Researcher: The target is a CoA-binding protein from Balneolaceae: MSELKKAALAFLSNQNIAVVGVSSKGDTAANFIYKKLRTSGYRVFPVNPNADIVEGDKCYKSLTSLSGIIDGVVIGTHPDVTPQIIRECAEINVGQVWIHRSIGQGSYHPAAIELAKELNISLIPGGCPLMFNEPVDFGHKCLRWFLMRSKKEKTPIGFHLK

The starting minibinder is: MTAREDRRRYRALARSIAYSARYLAVQRREILEWSIPPDDSIEALEAAEVFLRASVRALRELRRRMRRNGVRPR

Structure prediction before any mutation:
């Protein structure tokens, strides 16, 4: 079992997950992640400072509103925002973060690795929760196959895996 | 193999195809808007499209078999 898969399963063992970047205006990767985790039975919290309701649910303006409530964060925003979100995770003591990156750049920012290390955050810097949350559709299986063969940053940091 | 089983398989495959197609469209938009795509990003999209087309062929074959057996998809 790959290091990425082990970290993914560890992250997905959390019940309370925030998804940042869920849009009220159209489908984004964050919207797909939010909806799939919701139907899978997770307690999920959509975060977008510019929306009150997304996917039919209350949307939170920031992660600070969720202090003490959530166990992990999925980042699905534009990559330029990713470092700020990681700092917010540290501020509210959330120790597990997944940066969405199926193909292309996704939400990945080059500063994320060193920042997560500095802030003692367990980080999955690539991939998508939907590549590992069963049942996995064939599209995500295909993208997972290409991700695992790519040189894109996906090596987990700070997960204690055996 | 029953008509009910065939209808379930058909609907499940159709839903999976539709879901994956929408997700691939999102990924294409993100690559075009957020990053300079490397060659492997385009190759991954093209490969996923090949798998999508193969899935559509499987859906058509299931539909043809159901038609031969007098089964409607719904």
């Amino acid at each position: 079992m790959s290091e990425l898969k082990k970290a993914a399963l560890a992250f997905l063992s959390n019940q309370n997950i925030a998804v940042v970047g869920v849009s009220s205006k159209g489908d984004t990767a964050a919207n797909f992640i939010y909806k799939k985790l919701r139907t899978s039975g997770y307690r999920v919290f959509p975060v977008n400072p510019n929306a009150d309701i997304v996917e039919g649910d209350k949307c939170y303006k920031s992660l600070t509103s969720l202090s003490g409530i959530i166990d992990g964060v999925v980042i699905g925003t534009h990559p330029d925002v990713t470092p700020q979100i990681i700092r917010e995770c540290a501020e509210i003591n959330v120790g597990q973060v997944w940066i969405h990156r199926s193909i292309g750049q996704g939400s990945y920012h080059p500063a994320a690795i060193e920042l997560a290390k500095e802030l003692n955050i367990s980080l999955i810097p690539g991939g998508c929760p939907l590549m590992f949350n069963e049942p996995v559709d064939f599209g995500h299986k295909c993208l997972r196959w290409f991700l695992m063969r790519s040189k894109k940053e996906k090596t987990p940091i700070g997960f204690h895996l055996k | 193999m029953t008509a009910r089983e065939d209808r379930r398989r058909y609907r499940a495959l159709a839903r999976s195809i539709a879901y994956s197609a929408r997700y691939l469209a999102v990924q294409r938009r993100e690559i075009l808007e957020w990053s300079i795509p490397p060659d492997d990003s385009i190759e991954a999209l093209e490969a996923a499209e090949v798998f999508l087309r193969a899935s559509v062929r499987a859906l058509r074959e299931l539909r043809r078999r159901m038609r031969r057996n007098g089964v409607r998809p719904r």

Modeller: All structures and binding effects discussed here are computed predictions, not measurements.

Researcher: The first variant is Y19->F + F51->M. In the binder's first helix, Y19 rests against target F32 and D137; in its second, F51 meets target C142. What happens?

Modeller: The pair is predicted to be helpful and becomes the current lead. F19 keeps those partners and adds target K36 and L130, M51 stays against C142, and binder S16 gains a hydrogen bond to target F138's backbone. Dropping the hydroxyl may suit a partly nonpolar patch, but neither substitution can be credited alone.

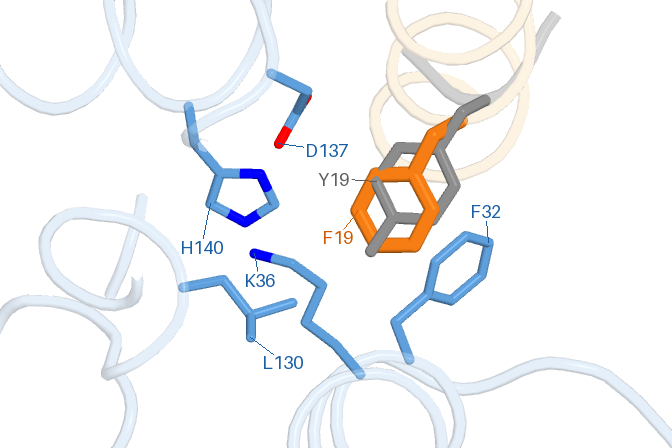
Y19->F beside target F32, K36, L130 and D137, with the old side chain gray, the new one orange and target residues blue. These views use one predicted model apiece and draw its polar contacts as dashes; the text follows the consensus of the predictions, so the two can differ.

Researcher: What about W34->R? This first-helix tryptophan lies against target T77, H78, P79 and G106.

Modeller: It is predicted to be harmless, with no gain, so the lead stays. Arginine hydrogen-bonds to G106's backbone, perhaps offsetting the lost ring contacts. Binder E30 loses its hydrogen bond to target A29.

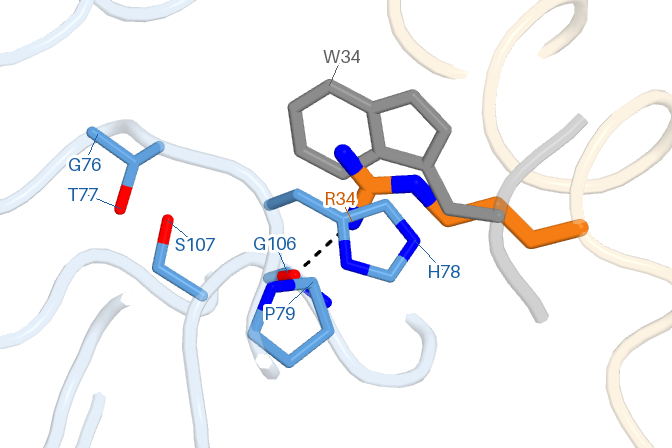
W34->R with target T77, H78, P79 and G106.

Researcher: S41, in the second helix, hydrogen-bonds to target G104's backbone. How does S41->V fare?

Modeller: Affinity is expected to fall, so serine stays. Valine touches target I103 but has no hydroxyl for that bond. Binder L24, E30 and W34 also lose contacts, suggesting a wider shift in fit.

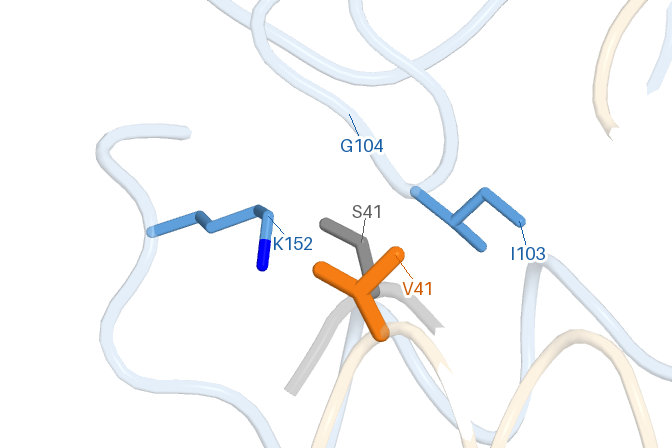
S41->V with target I103 and G104.

Researcher: Next is Y23->H, in the first helix. The tyrosine sits among target A29, F32, S102, H140 and L143, hydrogen-bonding to H100 and S102.

Modeller: This is predicted to be very harmful and is dropped. The binder has no reliable placement, so new contacts cannot be read. Histidine is probably too short and polar to fill the site and reach those hydrogen-bond partners.

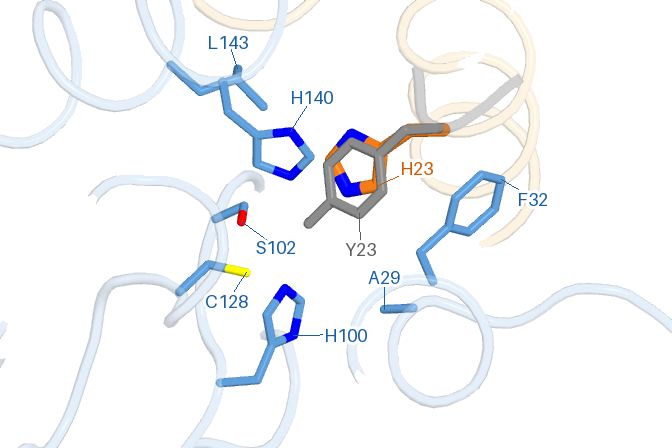
Y23->H with target A29, F32, H100, S102, H140 and L143.

Researcher: And F19->R, replacing the ring that meets target F32, K36, L130 and D137?

Modeller: It is expected to reduce affinity sharply, and F19 remains. Arginine only grazes F32 and D137, though binder Q27 gains a hydrogen bond to target I103's backbone. The patch seems to favor an aromatic ring, and nearby K36 may repel a positive charge.

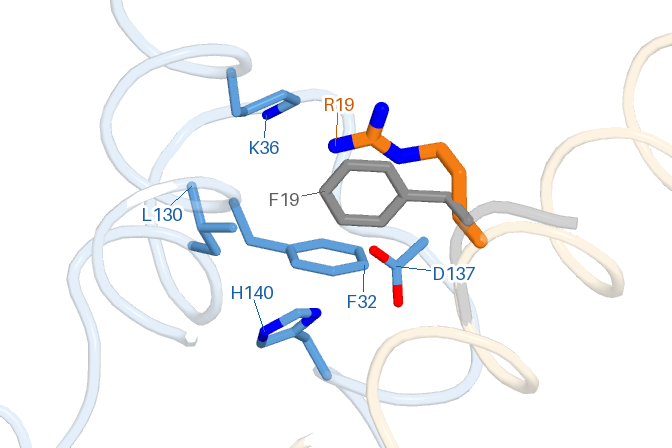
F19->R with target F32, K36, L130 and D137.

Researcher: E30, on the first helix, hydrogen-bonds to target A29's backbone. What does E30->H do?

Modeller: The substitution is predicted to be harmful and is not kept. Histidine finds no lasting partner, and binder M51 loses target C142. A carboxylate probably accepts the backbone hydrogen bond more readily.

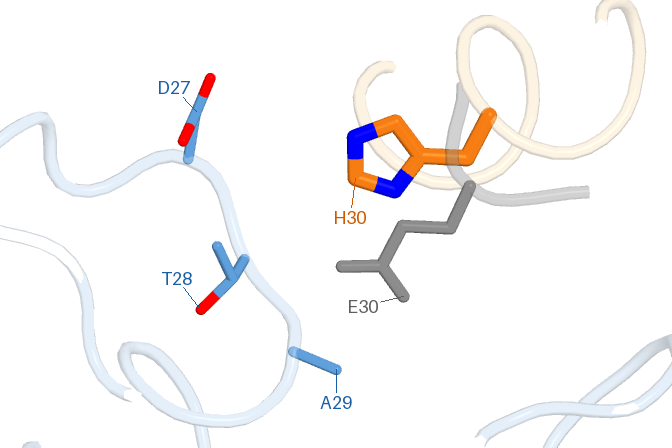
E30->H with target D27, T28 and A29.

Researcher: Consider S20->H + W34->S. First-helix S20 hydrogen-bonds to target D137 and G139's backbone, while W34 covers target T77, H78, P79 and G106.

Modeller: Together they are expected to reduce affinity greatly, and both are discarded. No dependable binding arrangement emerges. Histidine may crowd a tight polar site while serine leaves the tryptophan's surface uncovered, but their effects cannot be separated.

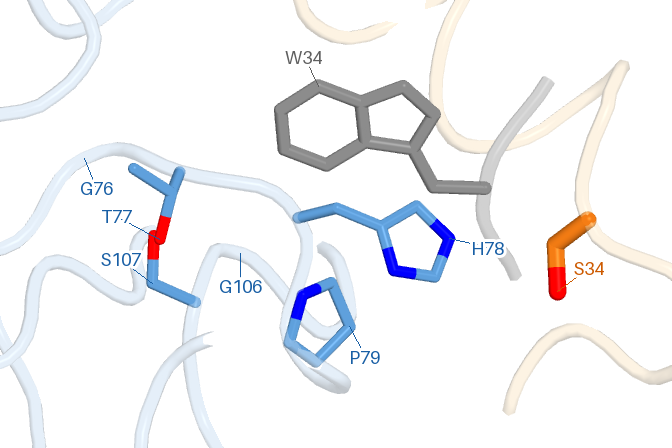
W34->S with target T77, H78, P79 and G106.

Researcher: S55, in the second helix, touches target F138. What about S55->E?

Modeller: This is expected to enhance affinity and joins the current lead. Glutamate still meets F138, while binder S41 gains target I103 and binder A48 loosens from target C142. The longer side chain may cover the ring better or stabilize the helix; the contacts alone don't explain the gain.

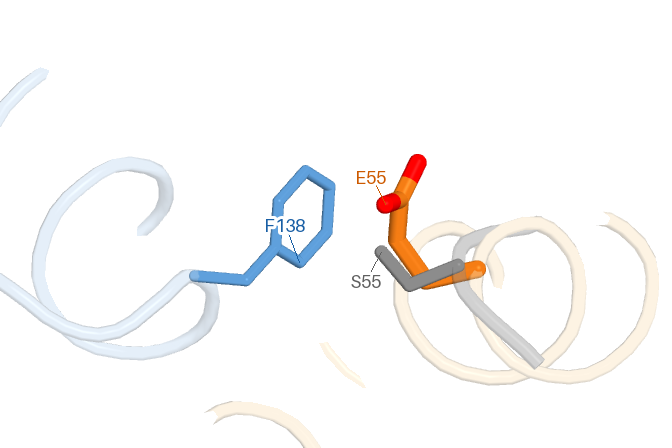
S55->E with target F138.

Researcher: On the same helix, A48 now only brushes target C142 and L143. How does A48->V do?

Modeller: Valine is predicted to be helpful, so the current lead takes it on. It nestles against target C142 and F146, though binder S41 loses target I103. The extra methyl groups likely fill nonpolar space that alanine leaves open.

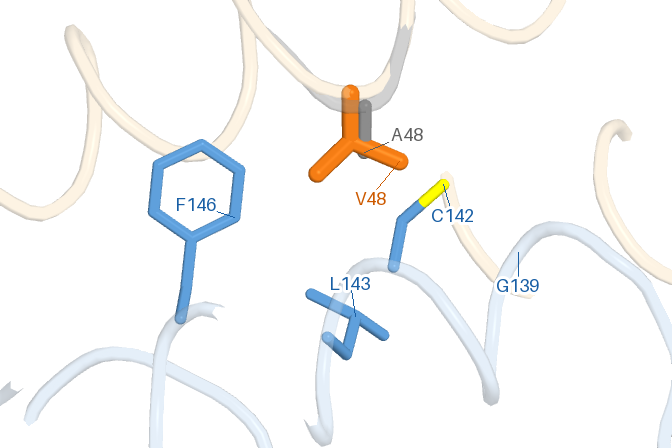
A48->V with target C142, L143 and F146.

Researcher: Now Q27->E + S35->D. First-helix Q27 leans on target I103, and S35, in the binder's loop, has no regular partner.

Modeller: Expected affinity is about the same, and neither is adopted. E27 hydrogen-bonds to target S102; D35 touches target G104 and Q105, bonding to the latter's backbone. Binder I31 and S41 gain contacts too, but Y23 loses its hold on S102, so gains and losses may cancel.

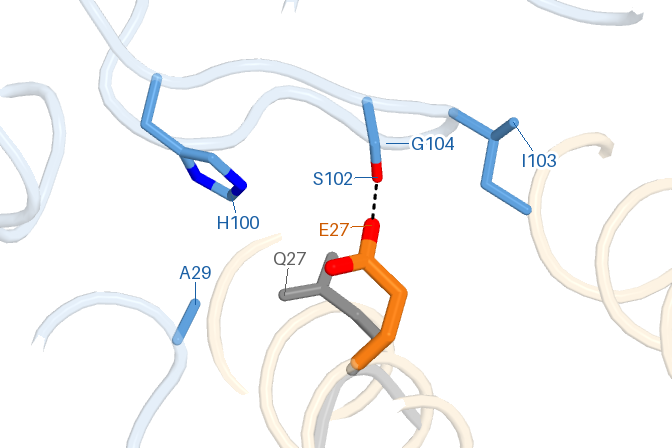
Q27->E with target S102, I103 and G104.

Researcher: R15, in the first helix, makes no persistent target contact. Does R15->E matter?

Modeller: The charge reversal is predicted to be harmless but no help, and the lead stands. Glutamate also stays clear of the target, which probably explains the indifference.

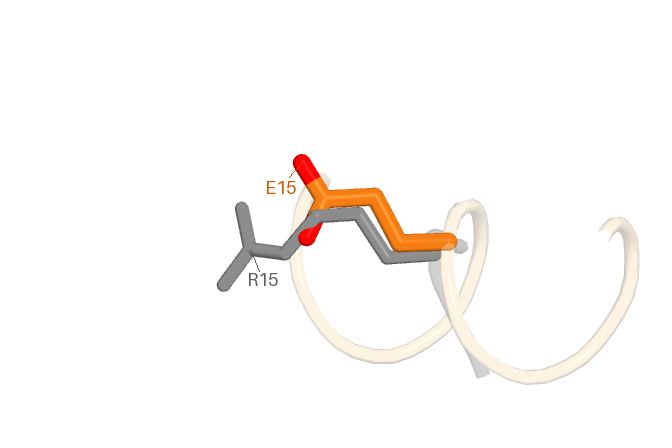
R15->E, with no target residue near enough to draw.

Researcher: Its neighbor S16 touches target D137 and hydrogen-bonds to F138's backbone. What follows from S16->D?

Modeller: Predicted affinity hardly moves, so serine stays. Aspartate preserves both interactions, suggesting either small polar residue serves. Binder R22 gains a salt bridge to target D27 but also approaches the like-charged target K35.

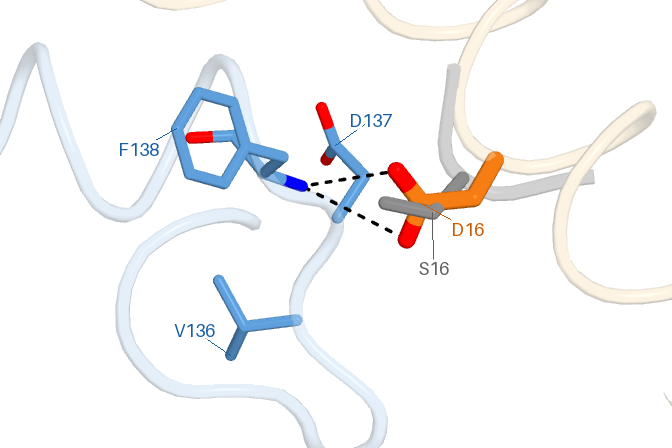
S16->D with target V136, D137 and F138.

Researcher: How does W34->R fare in the current lead, where tryptophan still meets target T77, H78, P79 and G106?

Modeller: Again it is predicted to be harmless, without earning a place. Arginine lies along H78 and P79 and bonds to G106's backbone, apparently standing in for the ring. Binder D39 loses its salt bridge to target K152.

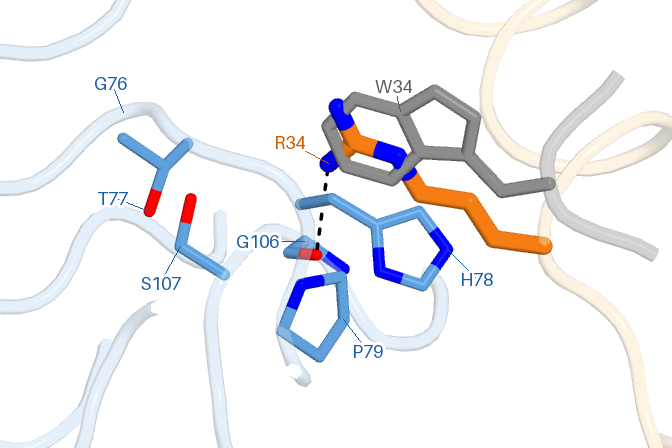
W34->R with target H78, P79 and G106.

Researcher: I36, in the binder's loop, just skims target Q105. What about I36->P?

Modeller: No real change in affinity is expected, and isoleucine remains. Proline is equally peripheral to Q105, and the loop seems to accept its rigidity, although binder D39's bridge to target K152 is lost.

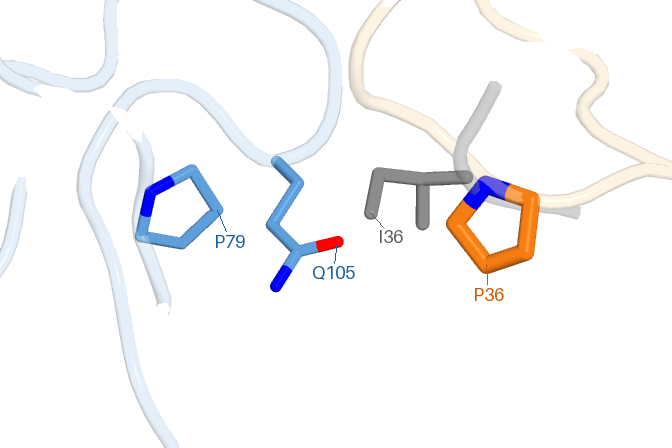
I36->P with target P79 and Q105.

Researcher: First-helix V26 sits against target D27, T28 and F32. What does V26->E bring?

Modeller: It is predicted to be neutral and is left out. Glutamate keeps the same neighbors, perhaps using its carbon stem while the charge faces water. Binder A44 gains target I103, while binder E30 and D39 lose their polar links.

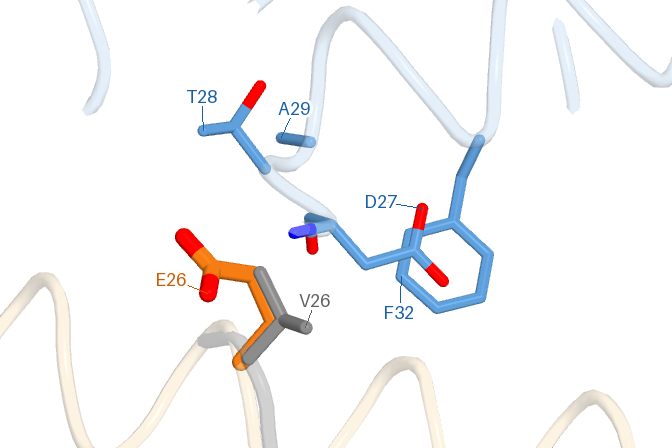
V26->E with target D27, T28 and F32.

Researcher: L45, in the second helix, makes only glancing contact with target I103. And L45->I?

Modeller: Expected affinity is essentially unchanged, so leucine stays. Isoleucine and binder A44 both settle against I103, while binder D39's salt bridge disappears. The similar nonpolar side chains seem interchangeable here.

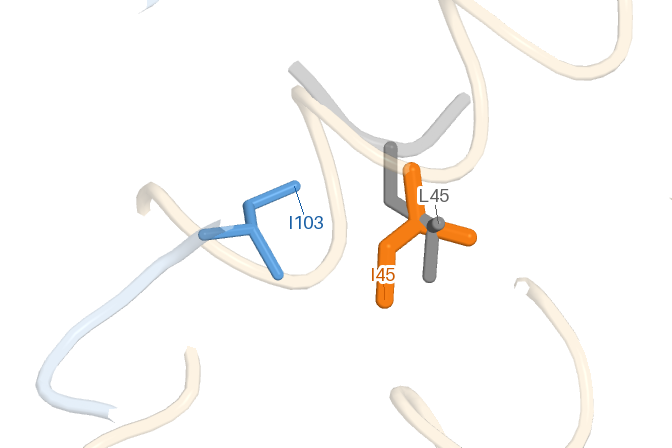
L45->I with target I103.

Researcher: Which design comes out best overall?

Modeller: The one carrying Y19->F + F51->M + S55->E + A48->V. It is predicted to bind far better than the starting design, with a confidently modelled interface.

Its sequence is: MTAREDRRRYRALARSIAFSARYLAVQRREILEWSIPPDDSIEALEAVEVMLRAEVRALRELRRRMRRNGVRPR

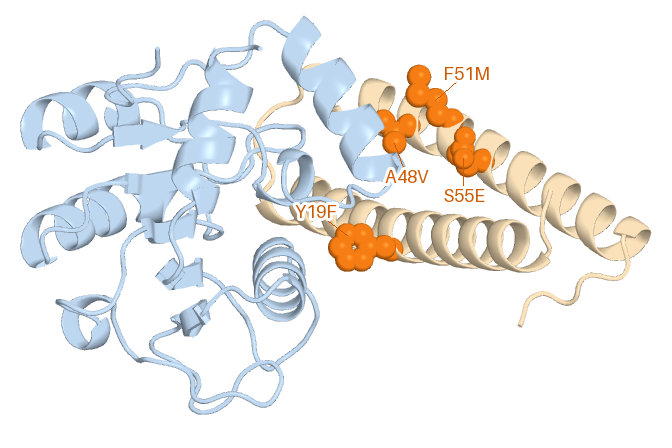
The final complex, with the target pale blue, the binder pale orange and side chains that differ from the start as orange spheres.

Researcher: What does this target want from a binder?

Modeller: The predictions favor aromatic anchors on the binder's first helix: F19 against target F32 and L130, and Y23 reaching target H100 and S102. They favor keeping binder S41 and E30, which hydrogen-bond to the target's backbone. Binder S20 does so too, though it is never changed alone.

On the second helix, they favor nonpolar side chains against target C142 and F146, namely V48 and, less certainly, M51, with E55 beside target F138. Binder position 34 accepts tryptophan or arginine, and positions 15, 16, 26, 36 and 45 tolerate the substitutions tried.

They disfavor arginine at binder position 19, histidine at 23 or 30, valine at 41, and S20->H + W34->S together. Extra contacts alone do not promise higher predicted affinity, especially when existing ones are lost in exchange.